# Shaping a nanobody against a bacterial mRNA interferase

The target is a bacterial mRNA interferase, an enzyme that cleaves messenger RNA. The binding site spans a short hydrophobic strand, nearby loops and a helix bearing acidic side chains.

Target sequence: MMRRGDIHAVDLDPGRGSEANKRRPAIIVSNDAANATAARLGRGVLTVVPVTSNIDRVYPFQVLLPAAVTGLARDSKAQAEQVRSIAVERVGERLGVVPNAIMLEVADALRLHLGL

Starting nanobody (VHH), 112 residues: EVQLVESGGGLVQAGGSLRLSCVASGITYSIFSMAWYRQPPGNERDWVATIYTRATLYADSVKGRFTVSRDNAKNTLYLQMNSLEPEDTATYYCWDATENIWGQGTLVTVSS

This is the structural model for those sequences.
Amino acid sequence: MMRRGDIHAVDLDPGRGSEANKRRPAIIVSNDAANATAARLGRGVLTVVPVTSNIDRVYPFQVLLPAAVTGLARDSKAQAEQVRSIAVERVGERLGVVPNAIMLEVADALRLHLGL
Amino acid sequence: EVQLVESGGGLVQAGGSLRLSCVASGITYSIFSMAWYRQPPGNERDWVATIYTRATLYADSVKGRFTVSRDNAKNTLYLQMNSLEPEDTATYYCWDATENIWGQGTLVTVSS
């Protein structure tokens, strides 16, 4: 089941320039009604926030994701500035989950980056 | 230039308590995430806790025993460590994730 806050492997290729690319972890941030419909139909789009294990700098529009509380293999960060729509067919296996408390931080990061 | 300086480490008996401080200098903060990490002797650096805008999260191994707090007026992050165990022996580092700055660390030794 693909639910808001779940971390899935996602195919982000092709990307250009500074865009996140390759197959990597991403947080599902779209609402669960939409997620359930896309999953049931096997088509449509989800909205995701890519994740990287490069935590050398965590900007205000990014959120630290400790491995110990997410199930990721390494401490990572959510890159809200890389938020994107992706076809449901690109979503692979579930890798972990973002705790609700951290999902509030992800929402704030999206709000900050998007000027909302 | 931003610097982080940890203090408060030392030798303590198992079951005891210590309070670590991390003082930031050279910056004016608005909002950022800071974390405590620790490096046991001969091992890799382990995540201990992160203070976020709305919450503080802890590693399972320290949950209930350690508490993070912040005094923004003093630019100081605290780690209150209670019920210390020998396995808590490590050099403790604070980390400013926004600027990617680490302190030099403070050694905590817990004897049995």

All structures and binding effects described here are computed predictions rather than measurements. Numbering is sequential along each chain, and residues are the binder's unless labelled as the target's. Each trial mutates the parent sequence, meaning the best design so far.

## Trial 1: Y to K at position 52, R to K at position 54

Q: In CDR2, Y52 touches the target's strand and helix, while R54 forms a salt bridge with target D108. Is the double lysine variant worth pursuing?

A: No, it is predicted to bind far worse. No reliable pose emerges, and neither mutation can be blamed alone.

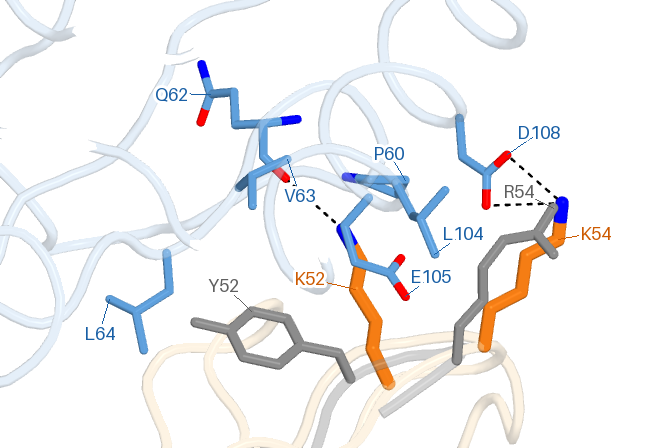
Y to K at position 52 and R to K at position 54 near target L64 and D108, with old side chains gray, new ones orange and target residues blue. Throughout, dashed lines are the polar contacts of just the one model drawn; the discussion ignores those that don't recur across predictions.

## Trial 2: L to I at position 57

Q: L57 in CDR2 rests against target V69, P99 and I102. Is predicted binding worse or better with isoleucine?

A: Better, and I57 joins the parent sequence. It touches only target V69 and I102, but its branching near the backbone may fit that hydrophobic patch more snugly.

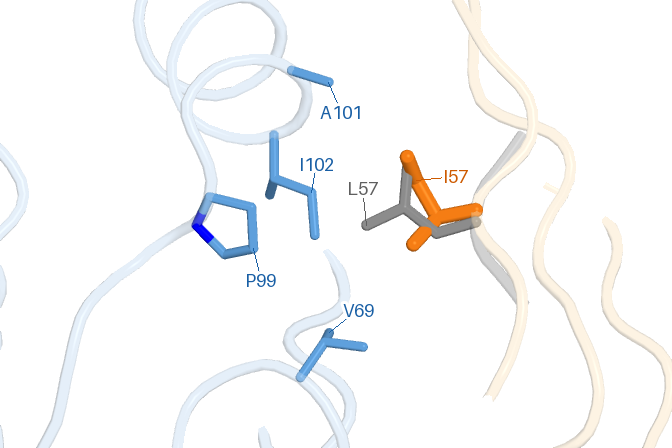
L to I at position 57, beside target V69, P99 and I102.

## Trial 3: Y to G at position 52, I to V at position 57

Q: Y52 hydrogen-bonds to the target's L64 backbone, and I57 covers target V69 and I102. Would these smaller residues change binding?

A: Yes, it is predicted to weaken. G52 only grazes target E105, V57 loses target V69, and T50 leaves target L64. Lost packing is the likely cost.

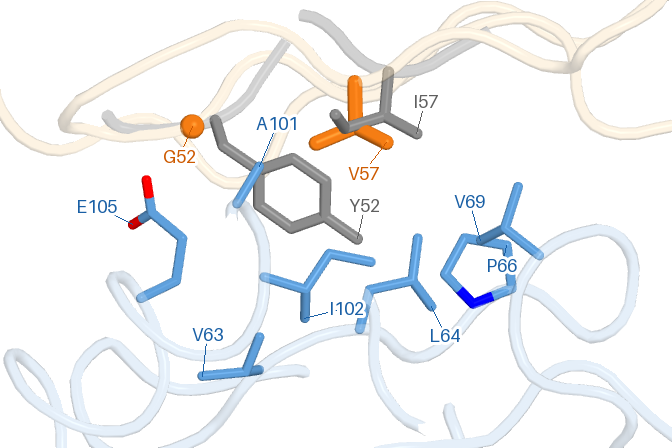
Y to G at position 52 and I to V at position 57, near target L64, V69 and I102.

## Trial 4: Y to H at position 52

Q: Y52 lies against target L64, I102 and E105. Would histidine be a gain or a loss?

A: A large predicted loss. H52 touches only target E105, and T53 loses its hydrogen bonds to that residue. The smaller, more polar ring apparently cannot bridge helix and strand.

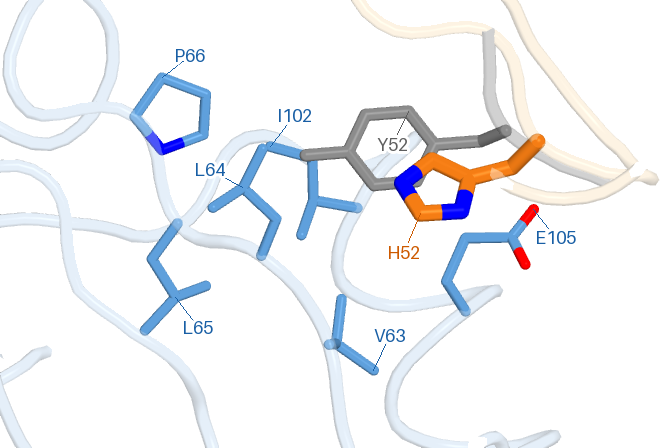
Y to H at position 52, with target L64, I102 and E105.

## Trial 5: R to P at position 54, W to A at position 95

Q: R54 engages target L104, E105 and D108, while W95 in CDR3 covers target I55 and L64. With budget only for improved binding, does this pair qualify?

A: It doesn't; predicted binding falls sharply, with no dependable pose. Removing a salt bridge and a broad hydrophobic ring could both contribute.

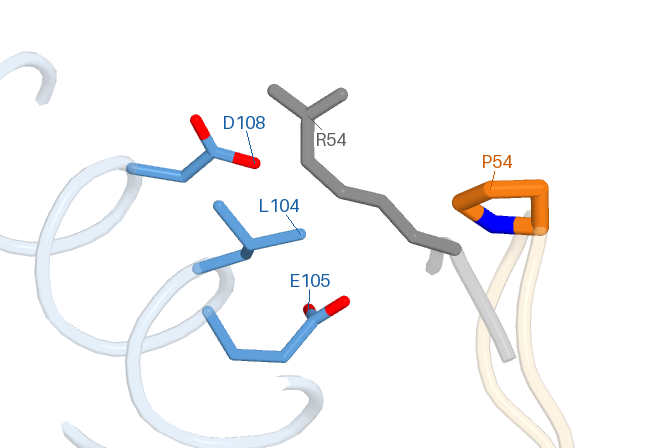
R to P at position 54, overlaid on the earlier pose near target L104, E105 and D108.

## Trial 6: S to T at position 33, E to R at position 99

Q: S33 in CDR1 has no lasting target contact, and E99 in CDR3 forms a salt bridge with target R57. Is this variant worth pursuing?

A: Yes, it is predicted to bind better, and both mutations carry forward. T33 remains unengaged and R99 merely brushes target R57. Elsewhere, R54 shifts its packing from target L104 to D108, and A55 replaces T53 in hydrogen-bonding to target E105. The mutated residues' own contacts do not explain the gain.

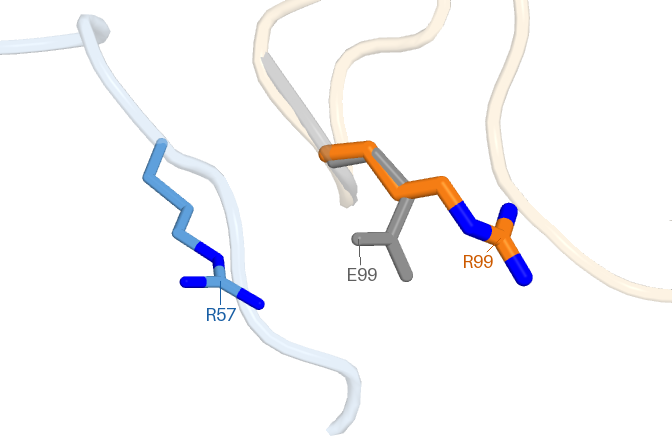
E to R at position 99, beside target R57.

## Trial 7: T to Q at position 50, A to N at position 55

Q: In CDR2, T50 touches target L64, and the A55 backbone hydrogen-bonds to target E105. Is predicted binding worse or better with these amides?

A: Worse. Q50 hydrogen-bonds to target L64 and E105, and N55 touches target E105, but Y52 loses target V63 and L64. The longer glutamine may displace tyrosine from the strand.

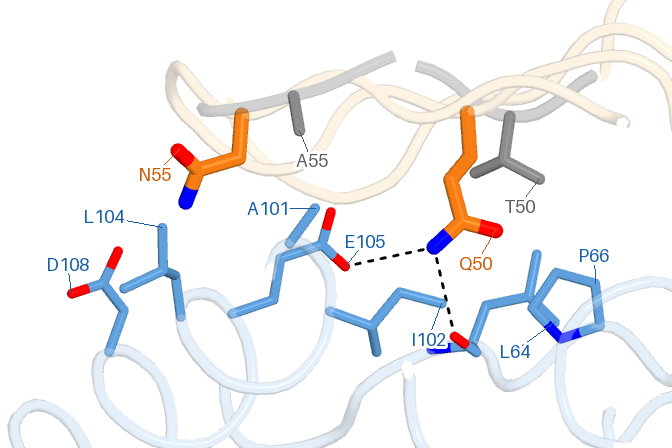
T to Q at position 50 and A to N at position 55, near target L64, P66 and E105.

## Trial 8: Y to G at position 52, R to V at position 54

Q: Y52 contacts target V63, L64, I102 and E105, and R54 pairs with target D108. Would this variant bind differently from the parent sequence?

A: Yes, far more weakly in the prediction, and its placement is uncertain. Losing ring and charge together probably undermines CDR2's hold.

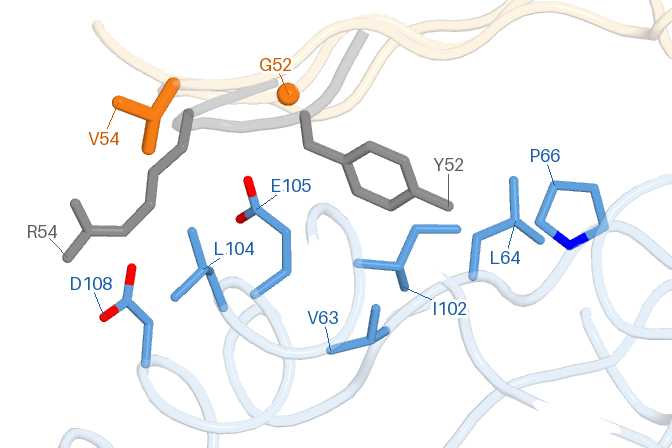
Y to G at position 52 and R to V at position 54, overlaid on the earlier pose near target L64 and D108.

## Trial 9: F to W at position 32, Y to Q at position 52

Q: F32 in CDR1 has no consistent partner, while Y52 spans the target's strand and helix. Would this pair be a gain or a loss?

A: A large computed loss. W32 reaches target P60, but Q52 keeps only target E105. A flexible amide seems a poor substitute for the ring.

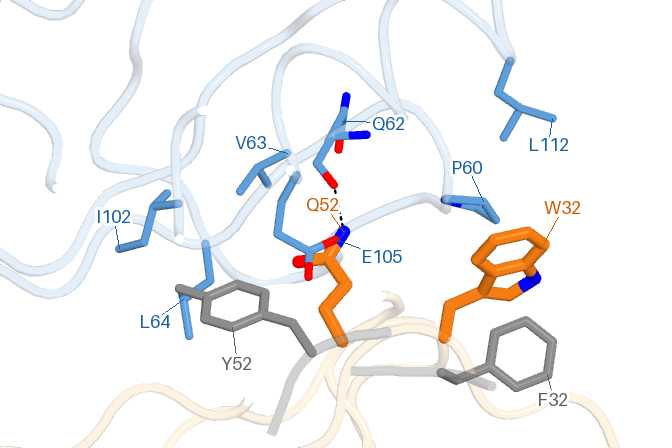
F to W at position 32 and Y to Q at position 52, near target P60, L64 and E105.

## Trial 10: Y to F at position 52, W to F at position 95

Q: Y52 hydrogen-bonds to the target's L64 backbone, and W95 touches target I55 and L64. If only improvements merit funding, do two phenylalanines qualify?

A: They don't; predicted binding drops steeply, leaving no trustworthy pose. The missing hydroxyl, the smaller ring at 95, or both may be responsible.

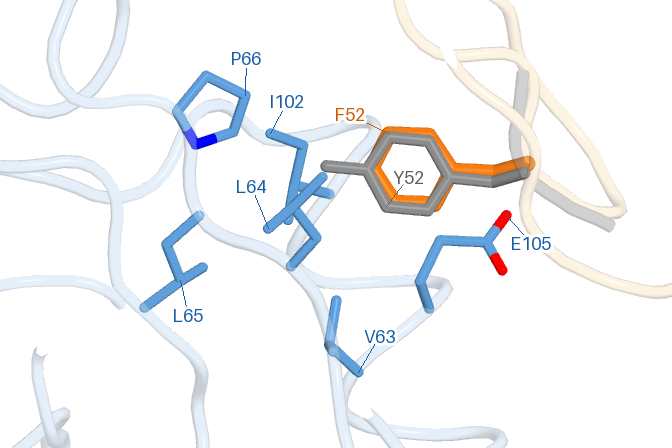
Y to F at position 52, with target V63, L64 and I102.

## Trial 11: Y to F at position 29, Y to G at position 52

Q: Y29 in CDR1 makes no stable contact, while Y52 sits against target V63, L64, I102 and E105. Is this variant worth pursuing?

A: No, it is expected to bind worse. F29 stays unengaged, G52 hardly reaches target E105, and I57 loses target V69. Glycine is the likelier cause, though it is not isolated.

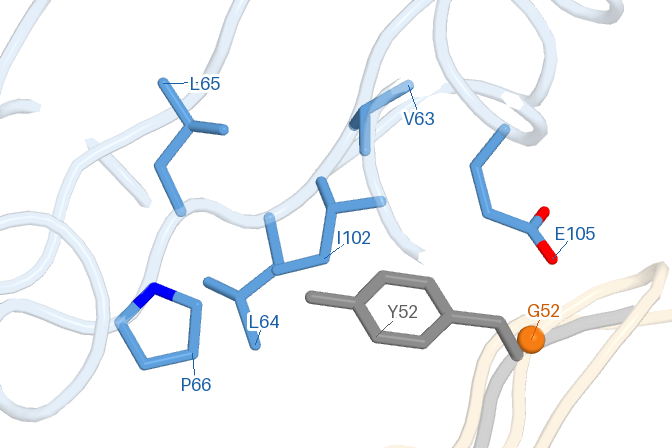
Y to G at position 52, near target L64, I102 and E105.

## Trial 12: N to R at position 100

Q: N100 in CDR3 touches target D56 and hydrogen-bonds to its backbone. Is modelled binding worse or better with arginine?

A: Worse. R100 keeps those contacts but also presses against target R57, so repulsion between positive charges is a plausible cause.

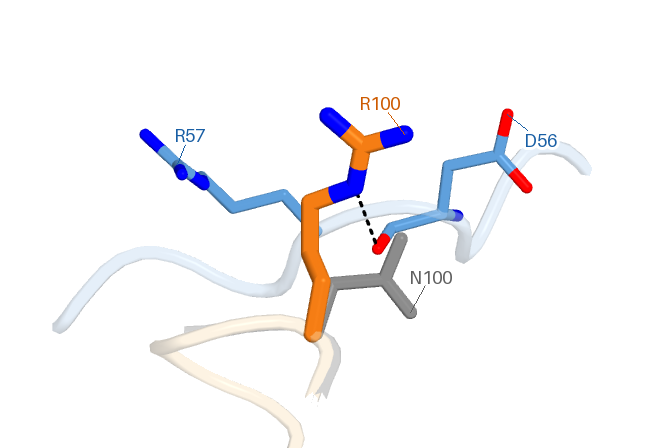
N to R at position 100, beside target D56 and R57.

## Trial 13: N to F at position 100

Q: N100 hydrogen-bonds to the target's D56 backbone. Would phenylalanine leave binding any different?

A: Yes, predicted binding is weaker. F100 touches target I55 and D56 without the hydrogen bond, suggesting that hydrophobic contact cannot replace it.

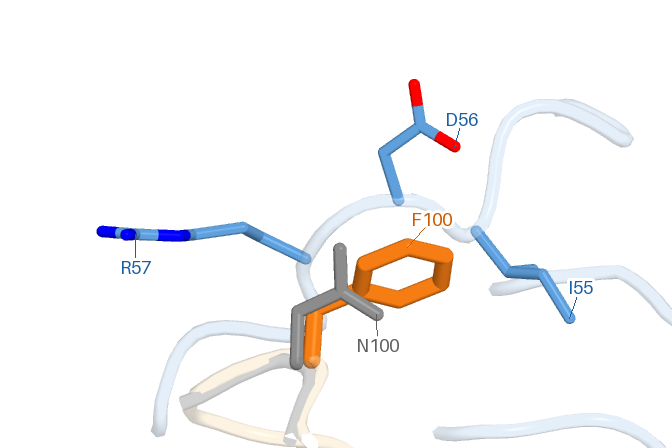
N to F at position 100, beside target I55, D56 and R57.

## Trial 14: F to K at position 32, I to P at position 57

Q: F32 lacks a regular partner, and I57 meets target V69 and I102. Would these mutations be a gain or a loss?

A: A predicted loss. K32 finds no partner and P57 only skims target I102. Proline probably leaves the patch uncovered and may distort CDR2.

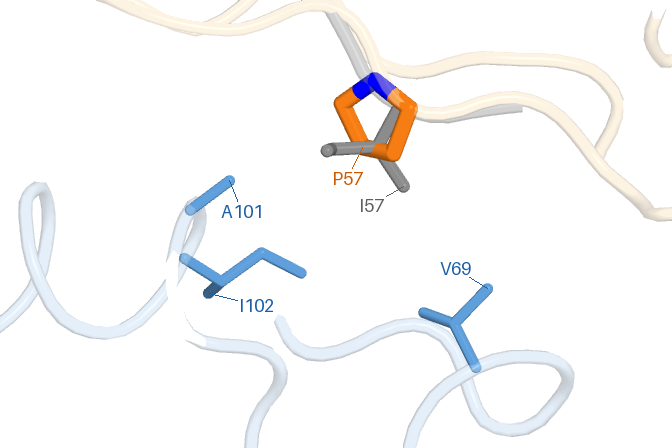
I to P at position 57, near target V69 and I102.

## Trial 15: Y to V at position 52

Q: Y52 links target V63 and L64 with target I102 and E105. On a budget reserved for better binders, does valine qualify?

A: It doesn't; computed binding falls greatly. V52 touches only target E105, while T50 loses target L64 and R54 loses target E105. Hydrophobicity without tyrosine's reach and hydroxyl appears insufficient.

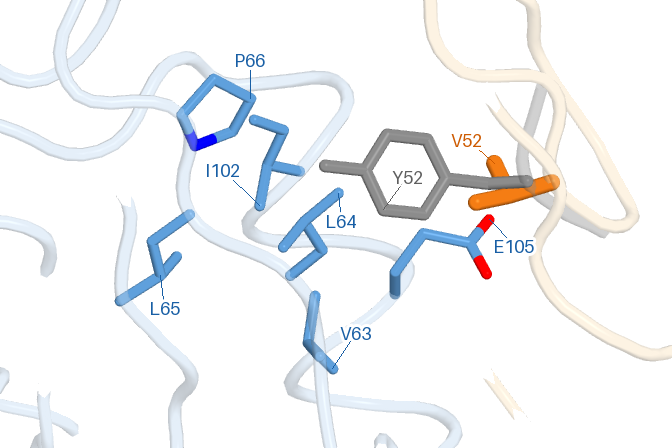
Y to V at position 52, with target L64, I102 and E105.

## Trial 16: Y to F at position 29, T to E at position 98

Q: Y29 has no lasting contact, while T98 in CDR3 hydrogen-bonds to target R57 and V58. Is this variant worth pursuing?

A: Yes, it is predicted to bind better, and both mutations enter the parent sequence. E98 keeps its backbone bond to target R57, loses the bond to target V58 and, along with F32, now touches target P60. That packing may help, although the unengaged F29 could contribute indirectly.

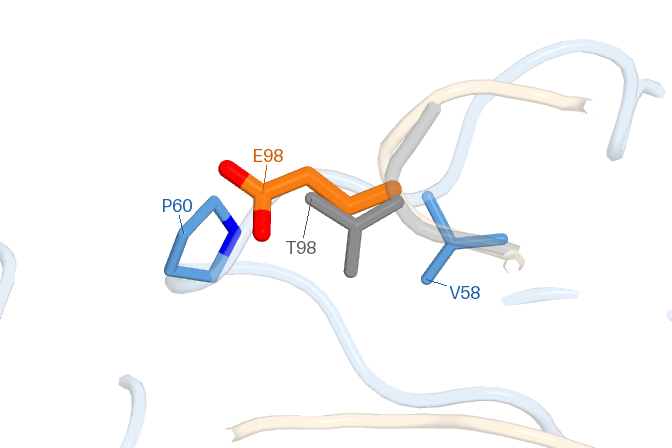
T to E at position 98, beside target V58 and P60.

## Trial 17: Y to G at position 52, E to L at position 98

Q: Y52 bridges the target's strand and helix, and E98 contacts target R57 and P60. Is predicted binding worse or better with this pair?

A: Far worse, with no convincing pose. Losing tyrosine probably matters again, but leucine's share is unknown.

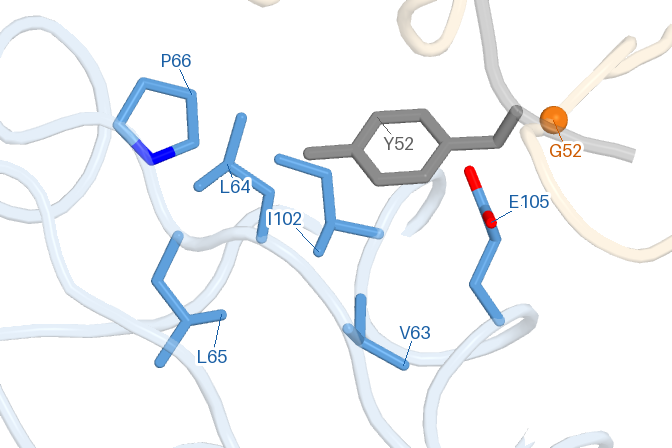
Y to G at position 52, near target V63, L64 and E105.

## Trial 18: S to N at position 30

Q: S30 in CDR1 makes no persistent target contact. Would the asparagine variant bind differently from the parent sequence?

A: No, predicted binding is essentially unchanged, and S30 stays. N30 also lacks a partner, which likely explains the tolerance.

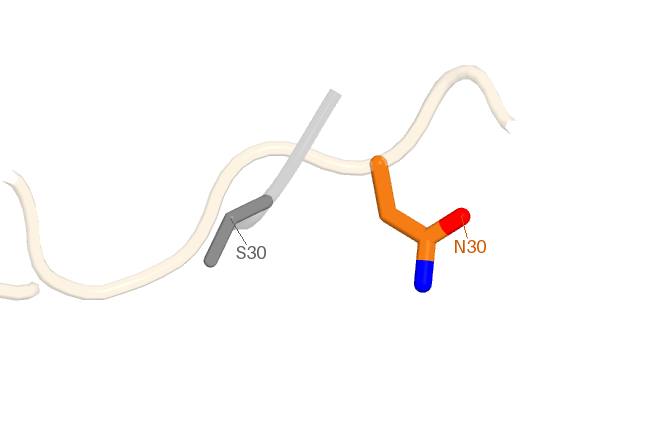
S to N at position 30, with no target residue near enough to draw.

## Trial 19: I to Y at position 57

Q: I57 nestles against target V69 and I102. Would tyrosine be a gain or a loss?

A: A predicted loss. Y57 adds target P99 and A101, but R54 stops packing against target E105. The bulky ring may nudge CDR2 out of place.

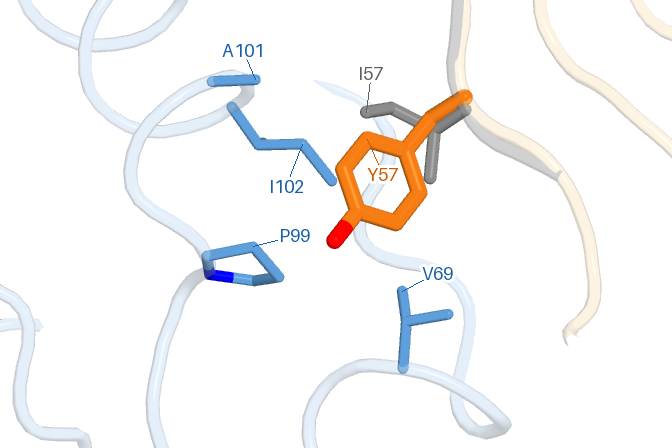
I to Y at position 57, among target V69, P99, A101 and I102.

## The resulting design

The best design comes from trial 16 and is predicted to bind far better than the start. It carries Y to F at position 29, S to T at position 33, L to I at position 57, T to E at position 98 and E to R at position 99.

Final sequence: EVQLVESGGGLVQAGGSLRLSCVASGITFSIFTMAWYRQPPGNERDWVATIYTRATIYADSVKGRFTVSRDNAKNTLYLQMNSLEPEDTATYYCWDAERNIWGQGTLVTVSS

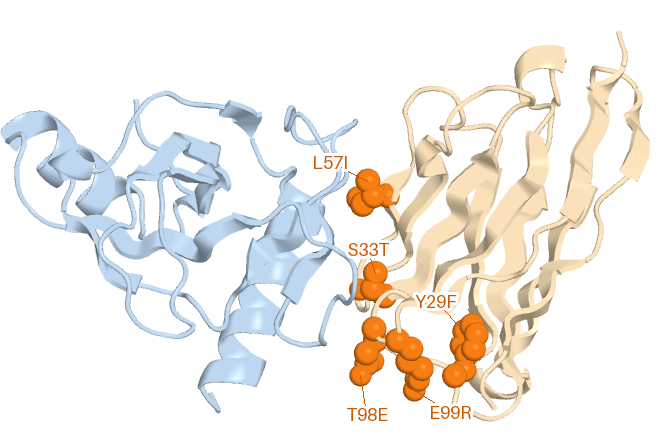
The final complex, with the target pale blue, the binder pale orange and mutated side chains as orange spheres.

## What this target wants

The predictions favor tyrosine at 52, bridging strand and helix while hydrogen-bonding to the target's L64 backbone; every variant lacking it fares worse. They also favor compact, hydrophobic isoleucine at 57 against target V69 and I102, and neutral, polar asparagine at 100 beside target D56.

Paired mutations give less direct support for a small residue at 50, arginine at 54 facing target D108, tryptophan at 95 over target I55 and L64, and glutamate at 98 by target P60. Framework Y37 and W47, along with A97 in CDR3, also contact the target but remain untested.

The predictions discourage crowding Y52, a bulky ring at 57, and positive charge or a nonpolar ring at 100. Extra contacts seem not to pay when they disturb existing ones.